# Shaping an antibody interface against a Streptomyces I36 protein

The target is a Streptomyces protein of peptidase inhibitor family I36. The site spans an aspartate-rich loop, neighbouring loops and a basic stretch near the C terminus.

Target sequence: MTSIKIRTFAVALATIGATTLTASSAQAAQQGYDCDTGYVCFYSGPNGTGTRCAWLVDDPDWQGGNIQCNAFSVPRSIYNMGVAGYPDHIAYYQETDYVNRKGCTAPGQYGNLAGTYSIRSHKWHRSC

Starting antibody Fv: VH: EVQLQQSGAELVKPGASVKLSCTASGFTITNAEMHWVKQRPEQGLEWIGRIFPRSGFTKYDPKFQGKATITADTSSNSAYLQLSSLTSEDTAVYYCSREPRSEFLAYWGQGTLVTVSA VL: DIQMTQSPSSLSASLGGKVTITCKASQDIDGFLAWYQHKPGKGPRLLIHYADLLAPGIPSRFSGSGSGRDYSFSISNLEPEDIATYYCLQHDSGSTFGGGTKLEIK

Predicted starting complex, target first:
């Protein structure tokens, strides 16, 4: 266990191409977001609605194999439930193998994405 | 407890192929990237490649393209390294390793010695 | 194709002393750099990841630093169990190990 203590959320603002918020998990749940601790979740609809895809790890190709997100290429919202510690930021990319970064979220961030681009990969990072 | 159990030592002839296994316990390989690393006695460690078992996506060091094939079987919770057209340069210990979440190669198997001898 | 140049290739040092090992990448690797300890008959052991973060269970006498292309690793208060070969690994694009540093203790 890293030395993570119970803390008031430290808000790390990241530049994202859509409206996102950093708030408590209770506030995200009231807004309709559902994402398990430790995961990043992307949603096909705004405000945490639609089909949810959740990852604990990196994914170099969302369309590879039998993963459910291969039918859902333009996410409309995101919730980063990464726990404090490294890595806990999520970068997401338009192409496979982490090419053409479109945005990045800090742990605790949730909100709508622009809906104007497809995402093909994501990777956990130390920071944005 | 996380463990990676590798298959036993191999003695093989030049020109043959060999397939090494790495079976995981304490985690499911669909929640990891699985890596293979070569260690020759005097050349240190060389990264061969990786597989992302959830999707089957692979990436290889260019030196091992055509030589190595990495696969996974999620039903047996195992990753595999196949080496083809064996030569004396392929004599080495081969390690499998788990990367749980961009935490680098954090967990390692015990290694498998492959000896290529006429 | 990222190359890693690790120096020195071997070291000899006294118990209780300090050693420093360096790695230089052929391009900026954005801190995606780890350090491993390798002893015969065992798998490598992750010591440091993200250039400067101790892996779980690793004593604080191990440390790392650096950014861009230039990275350093140090062991202070050397103990007999530190006899090993040490490797850096870049993990920005694929992975590439450095050539290794064999540490002996006098």
């Amino acid at each position: 266990m890293t030395s993570i203590k119970i803390r008031t959320f430290a808000v790390a603002l990241a530049t994202i191409g859509a409206t996102t918020l950093t708030a408590s998990s209770a506030q995200a749940a009231q807004q309709g977001y559902d994402c398990d601790t430790g995961y990043v979740c992307f949603y096909s609809g705004p405000n945490g609605t639609g089909t949810r895809c959740a990852w604990l790890v990196d994914d170099p190709d969302w369309q590879g194999g039998n993963i459910q997100c291969n039918a859902f290429s333009v996410p409309r919202s995101i919730y980063n439930m990464g726990v404090a510690g490294y890595p806990d930021h999520i970068a997401y990319y338009q192409e496979t193998d982490y090419v053409n970064r479109k945005g990045c979220t800090a742990p605790g961030q949730y909100g709508n994405l622009a809906g104007t681009y497809s995402i093909r990969s994501h990777k956990w990072h130390r920071s944005c | 407890e996380v463990q990676l159990q590798q298959s036993g030592a191999e003695l093989v002839k030049p020109g043959a192929s060999v397939k090494l296994s790495c079976t995981a316990s304490g985690f499911t390989i669909t929640n990891a990237e699985m890596h293979w690393v070569k260690q020759r006695p005097e050349q240190g460690l060389e990264w061969i490649g990786r597989i992302f078992p959830r999707s089957g996506f692979t990436k290889y060091d260019p030196k091992f393209q055509g030589k190595a094939t990495i696969t996974a079987d999620t039903s047996s919770n195992s990753a595999y390294l196949q080496l083809s057209s064996l030569t004396s340069e392929d004599t080495a210990v081969y390690y499998c390793s788990r990367e749980p979440r961009s935490e680098f190669l954090a967990y390692w198997g015990q290694g498998t010695l492959v000896t290529v001898s006429a | 194709d990222i190359q890693m140049t690790q120096s020195p290739s071997s070291l000899s040092a006294s118990l209780g002393g300090k050693v420093t090992i360096t790695c230089k990448a052929s391009q900026d690797i954005d801190g995606f750099l780890a350090w491993y300890q390798h002893k015969p008959g065992k798998g490598p052991r992750l010591l440091i990841h993200y250039a400067d973060l101790l892996a779980p269970g690793i004593p604080s006498r191990f440390s790392g630093s650096g950014s861009g292309r230039d990275y350093s690793f140090s062991i202070s208060n050397l103990e007999p169990e530190d006899i090993a070969t040490y490797y850096c690994l870049q993990h920005d694009s694929g992975s590439t190990f450095g050539g290794g540093t064999k540490l002996e203790i006098k």

HC and LC mark the binder's heavy and light chains, each numbered sequentially. Every step makes replacements in the baseline, the best design so far. All structures and outcomes come from computational prediction, and none has been checked by experiment.

## CDR-H2 and the light-chain contacts

Step 1. HC R54 rests against target I67, and LC D52 forms a salt bridge with target R126. What do HC R54L and LC D52E do?

Result: The pair is predicted to weaken binding greatly. No reliable complex emerges, so the cause is unclear.

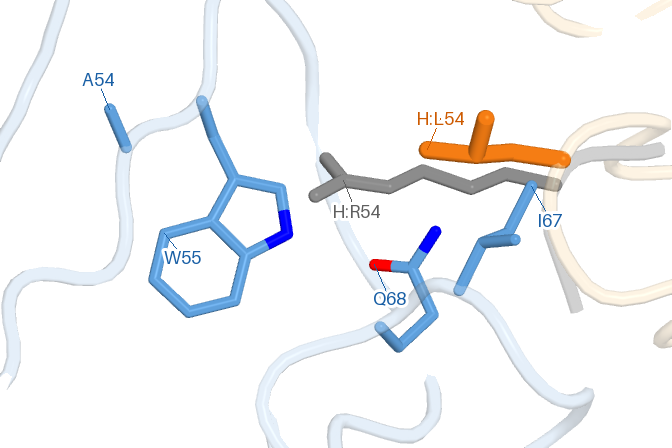
HC R54L near target W55 and I67, with the old side chain gray, the new one orange and target residues blue. Here and below, any dashes link polar atoms that lie close in one sampled model; only those that persist from model to model count as bonds in the text.

Step 2. What if LC D52Y alone replaces that partner of target R126?

Result: This is predicted to impair binding severely. The binder's placement is uncertain, but losing the charge pair is a likely cause.

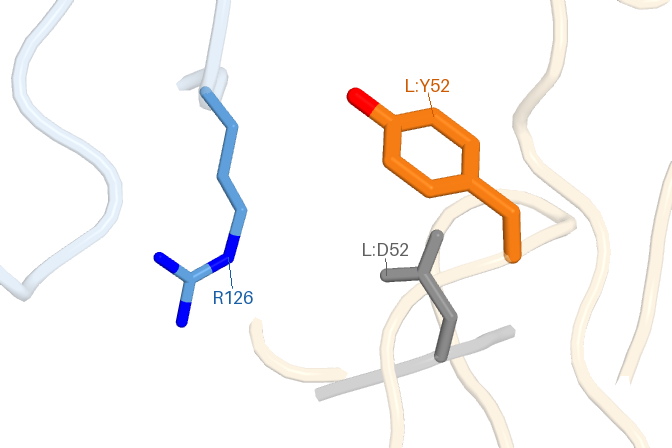
LC D52Y beside target R126.

Step 3. HC F57 lies against target P60, D61 and D97, and LC F32 against target H125. How do HC F57G and LC F32M fare?

Result: Binding is predicted to weaken sharply, with no dependable structure. Either missing ring could matter.

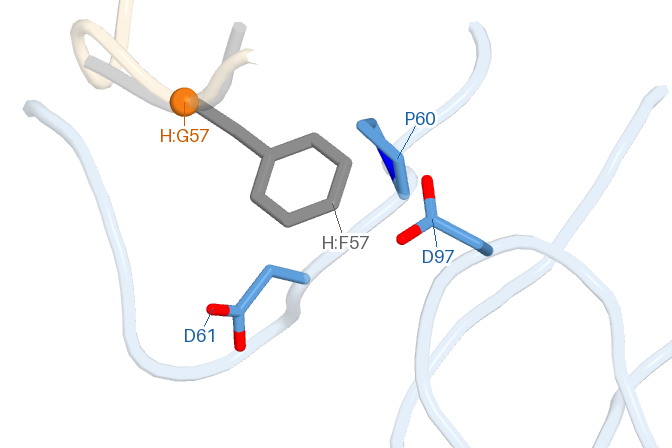
HC F57G with target P60, D61 and D97.

Step 4. HC R101 hydrogen-bonds to the target backbone at G38 and P87 and touches V57 and W124. LC Y50 meets target P87 and R126. What follows from HC R101S and LC Y50L?

Result: They are predicted to impair binding. The geometry is unresolved, though serine probably cannot span arginine's contacts.

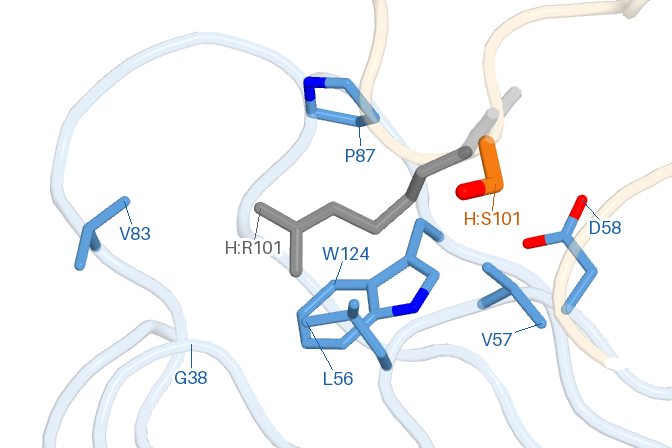
HC R101S, overlaid on the baseline pose, with target G38, V57, P87 and W124.

## The acidic loop and its surroundings

Step 5. HC F52 covers target V57 through P60, while HC P100 grazes target V57. What happens with HC F52H and HC P100T?

Result: Binding is predicted to improve, and both enter the baseline. HC H52 stays against target D59 and P60 and hydrogen-bonds to the D58 backbone, while HC T100 makes no lasting contact. LC D92 gains a hydrogen bond to target K123, and HC S102 loses its bonds to target D58 and W124. A polar ring may suit this acidic loop, though either replacement could be responsible.

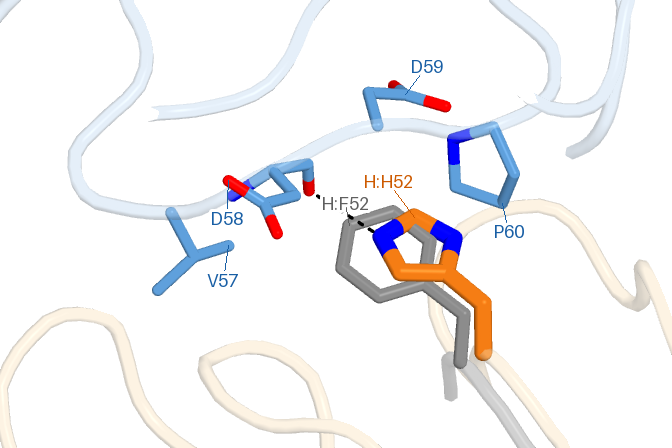
HC F52H along target V57, D58, D59 and P60.

Step 6. LC F32 now touches target K123 and H125, and LC L53 touches target Y86 and R126. What about LC F32L with LC L53Y?

Result: Together they are predicted to weaken binding substantially. No trustworthy contacts are available to explain why.

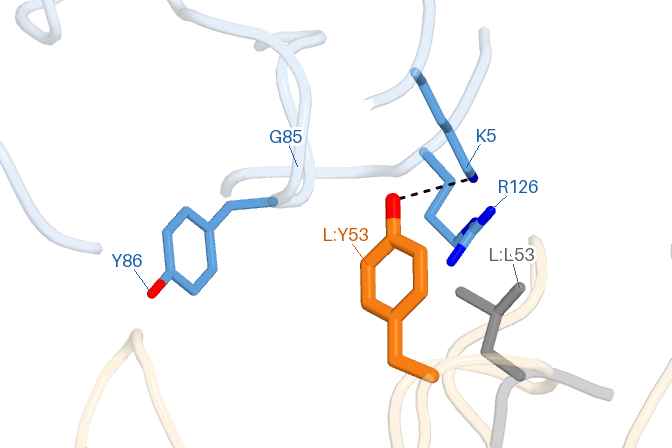
LC L53Y near target Y86 and R126.

Step 7. HC E33 hydrogen-bonds to target Y98 and sits near the like charge of target D58. What does HC E33F do?

Result: It is predicted to strengthen binding greatly and joins the baseline. The ring lies against target D58 and P60, while HC N31 reaches target L56 and HC R54 reaches target W55. Trading charge repulsion for close packing probably outweighs the lost hydrogen bond.

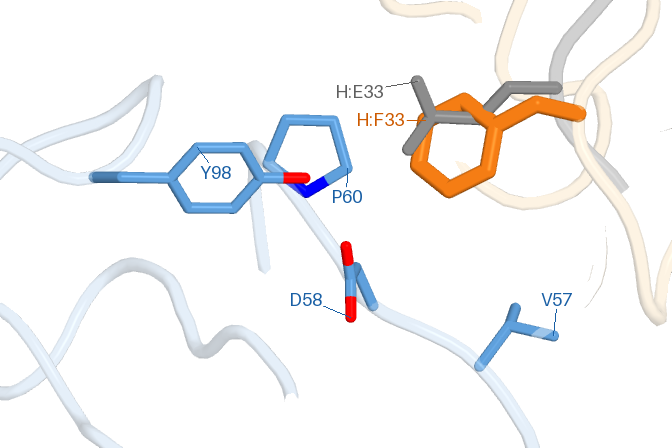
HC E33F among target D58, P60 and Y98.

Step 8. HC R50 pairs with target D97, HC H52 bonds to target D58, LC F32 meets target K123 and H125, and LC A51 has no stable partner. How do HC R50D, HC H52R, LC F32S and LC A51S combine?

Result: The set is predicted to impair binding heavily. The binder shifts: HC R52 forms salt bridges with target D61 and D97, and LC S32 bonds to target K123, but HC D50 lacks a partner and HC F33 leaves target D58. The new bridges apparently cannot repay the disruption.

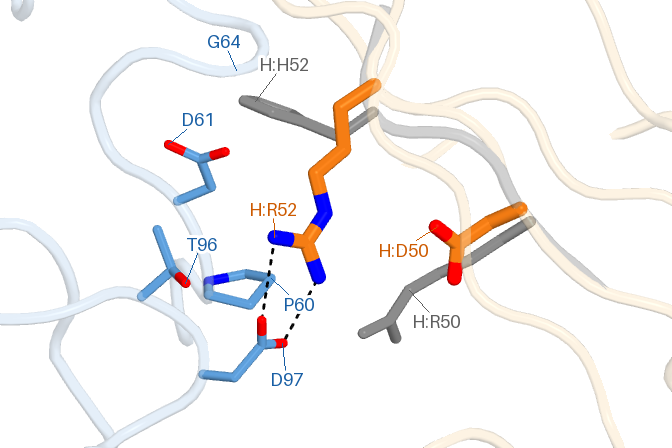
HC H52R and HC R50D near target D61 and D97, with the old binder overlaid on the new pose.

Step 9. HC S55 nestles against target D61 and G64, bonding backbone to backbone with G65. LC D30 hydrogen-bonds to target H125. What comes of HC S55V and LC D30S?

Result: Binding is predicted to weaken markedly, and no clear arrangement emerges. Branched valine might crowd the loop, or serine might miss the histidine.

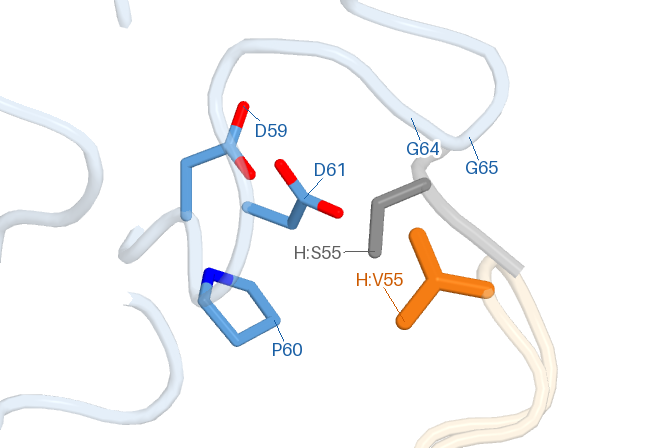
HC S55V beside target D61, G64 and G65.

## CDR-H3, CDR-L2 and the wider interface

Step 10. HC F33 and HC S55 touch the acidic loop, HC R101 now bonds to the target backbone at V83 and P87, and LC L53 brushes target R126. What do HC F33L, HC S55Y, HC R101L and LC L53I bring?

Result: They are predicted to impair binding severely. The complex is poorly defined, although leucine cannot supply arginine's side-chain hydrogen bonds.

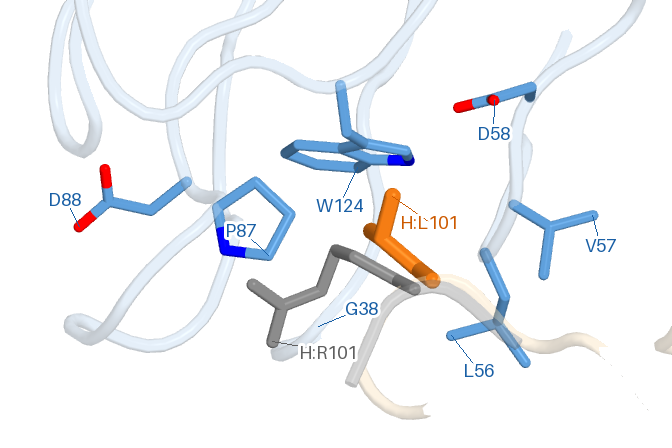
HC R101L, overlaid on the baseline pose, with target P87 and W124.

Step 11. HC R54 contacts target A54, W55 and I67, and HC F57 covers target P60. HC R101 and LC Y50 both meet target P87. How do HC R54N, HC F57K, HC R101M and LC Y50L fare?

Result: This combination is predicted to weaken binding greatly. Without a credible structure, the cause stays open.

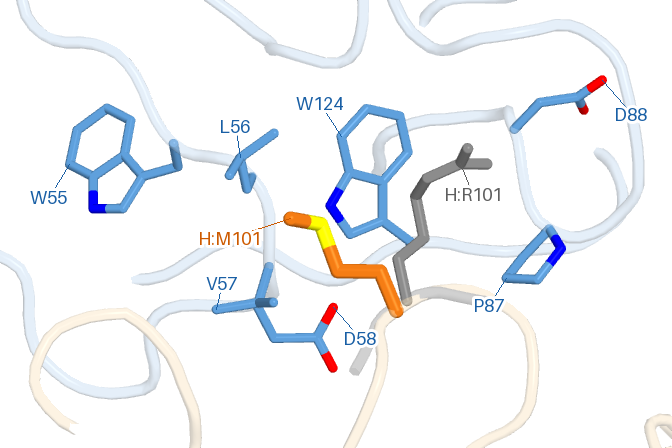
HC R101M, overlaid on the baseline pose, near target L56, P87 and W124.

Step 12. LC Y50 leans on target P87, and its backbone bonds to target R126, the partner of LC D52. What happens with LC Y50V and LC D52I?

Result: Binding is predicted to weaken steeply. LC V50 touches target R126 but misses P87, and LC I52 only skims R126. The lost salt bridge probably contributes, as in step 2.

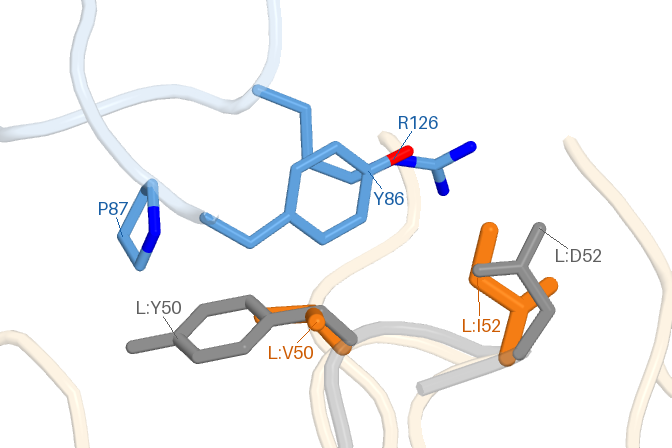
LC Y50V and LC D52I with target Y86, P87 and R126.

Step 13. HC R54 meets target W55 and I67, HC F57 covers target P60, LC D30 bonds to target H125, and LC D92 pairs with target K123. What about HC R54W, HC F57L, LC D30T and LC D92E?

Result: These are predicted to impair binding substantially. The placement is too uncertain to suggest why.

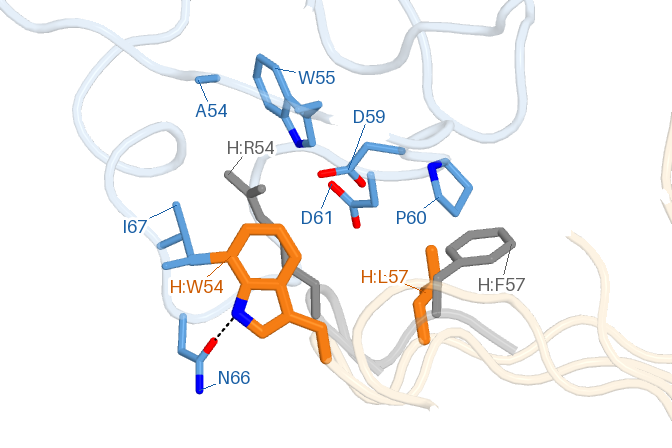
HC R54W and HC F57L near target W55, P60, D61 and I67.

Step 14. HC S55 adjoins target G64, HC T100 grazes target V57, HC R101 bonds to target V83 and P87, and LC F32 meets target K123 and H125. What follows from HC S55N, HC T100I, HC R101M and LC F32Y?

Result: The group is predicted to weaken binding sharply. HC N55 bonds to target D59 and D61, HC I100 and HC M101 reach target L56, and LC Y32 moves to target P87 and W124. However, the arginine's bonds vanish and HC F33 leaves target D58 and P60, losses that may outweigh the gains.

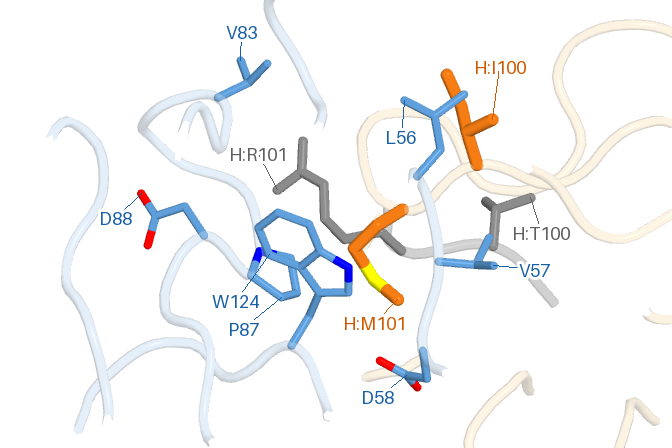
HC R101M and HC T100I with target L56, V83, P87 and W124.

Step 15. HC N31 touches target L56, LC Y50 meets target P87 and R126, and HC S102 and HC F104 lack stable contacts. What do HC N31D, HC S102D, HC F104P and LC Y50M do?

Result: They are predicted to strengthen binding, and all are kept. LC M50 lies along target Y86, P87 and R126. HC D31 retains target L56, HC D102 brushes target G85 and Y86, and HC P104 has no steady partner. HC R101 gains target G82 and G85. Flexible methionine or a reshaped CDR-H3 may help, but neither is tested alone.

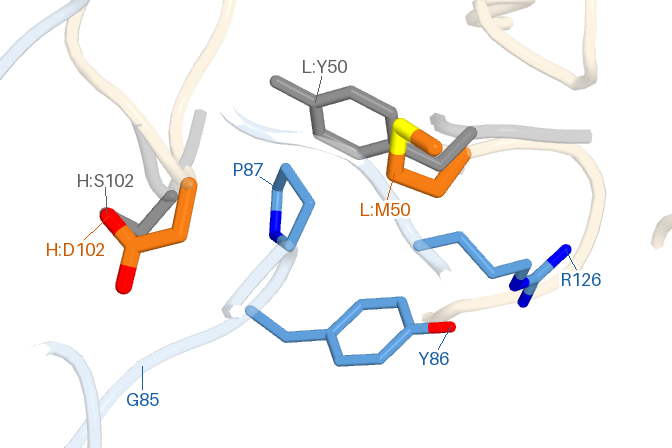
LC Y50M and HC S102D with target G85, Y86, P87 and R126.

## The whole interface

The best design comes from step 15 and carries HC N31D, E33F, F52H, P100T, S102D and F104P, plus LC Y50M. Together these are predicted to improve binding greatly over the start.

Final sequences: VH: EVQLQQSGAELVKPGASVKLSCTASGFTITDAFMHWVKQRPEQGLEWIGRIHPRSGFTKYDPKFQGKATITADTSSNSAYLQLSSLTSEDTAVYYCSRETRDEPLAYWGQGTLVTVSA VL: DIQMTQSPSSLSASLGGKVTITCKASQDIDGFLAWYQHKPGKGPRLLIHMADLLAPGIPSRFSGSGSGRDYSFSISNLEPEDIATYYCLQHDSGSTFGGGTKLEIK

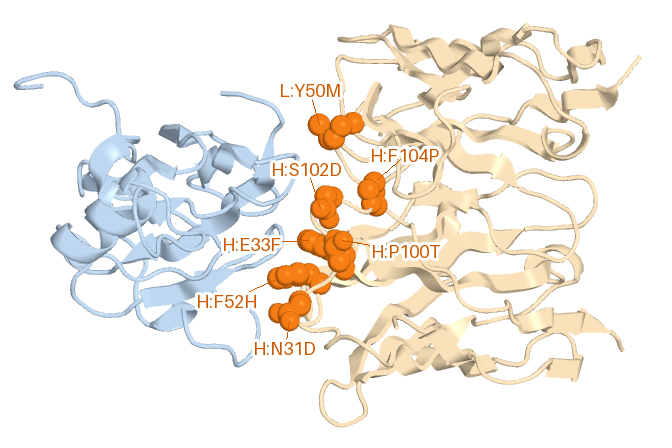
The final complex, with the target pale blue, the binder pale orange and side chains changed from the start as orange spheres.

At the target's acidic loop, the predictions favor phenylalanine at HC 33, the only gain traced to a single replacement. They also support a hydrogen-bonding ring at HC 52, a small serine at HC 55, an aromatic at HC 57, and arginines at HC 54 and HC 101 that reach the target backbone, though this evidence comes from combined replacements.

Along the basic stretch, they favor aspartate at LC 52 opposite target R126 and, more tentatively, phenylalanine at LC 32 and methionine at LC 50. They argue against an acid at HC 33, against removing the LC D52 salt bridge, and against adding contacts at the cost of pulling HC F33 away from target D58.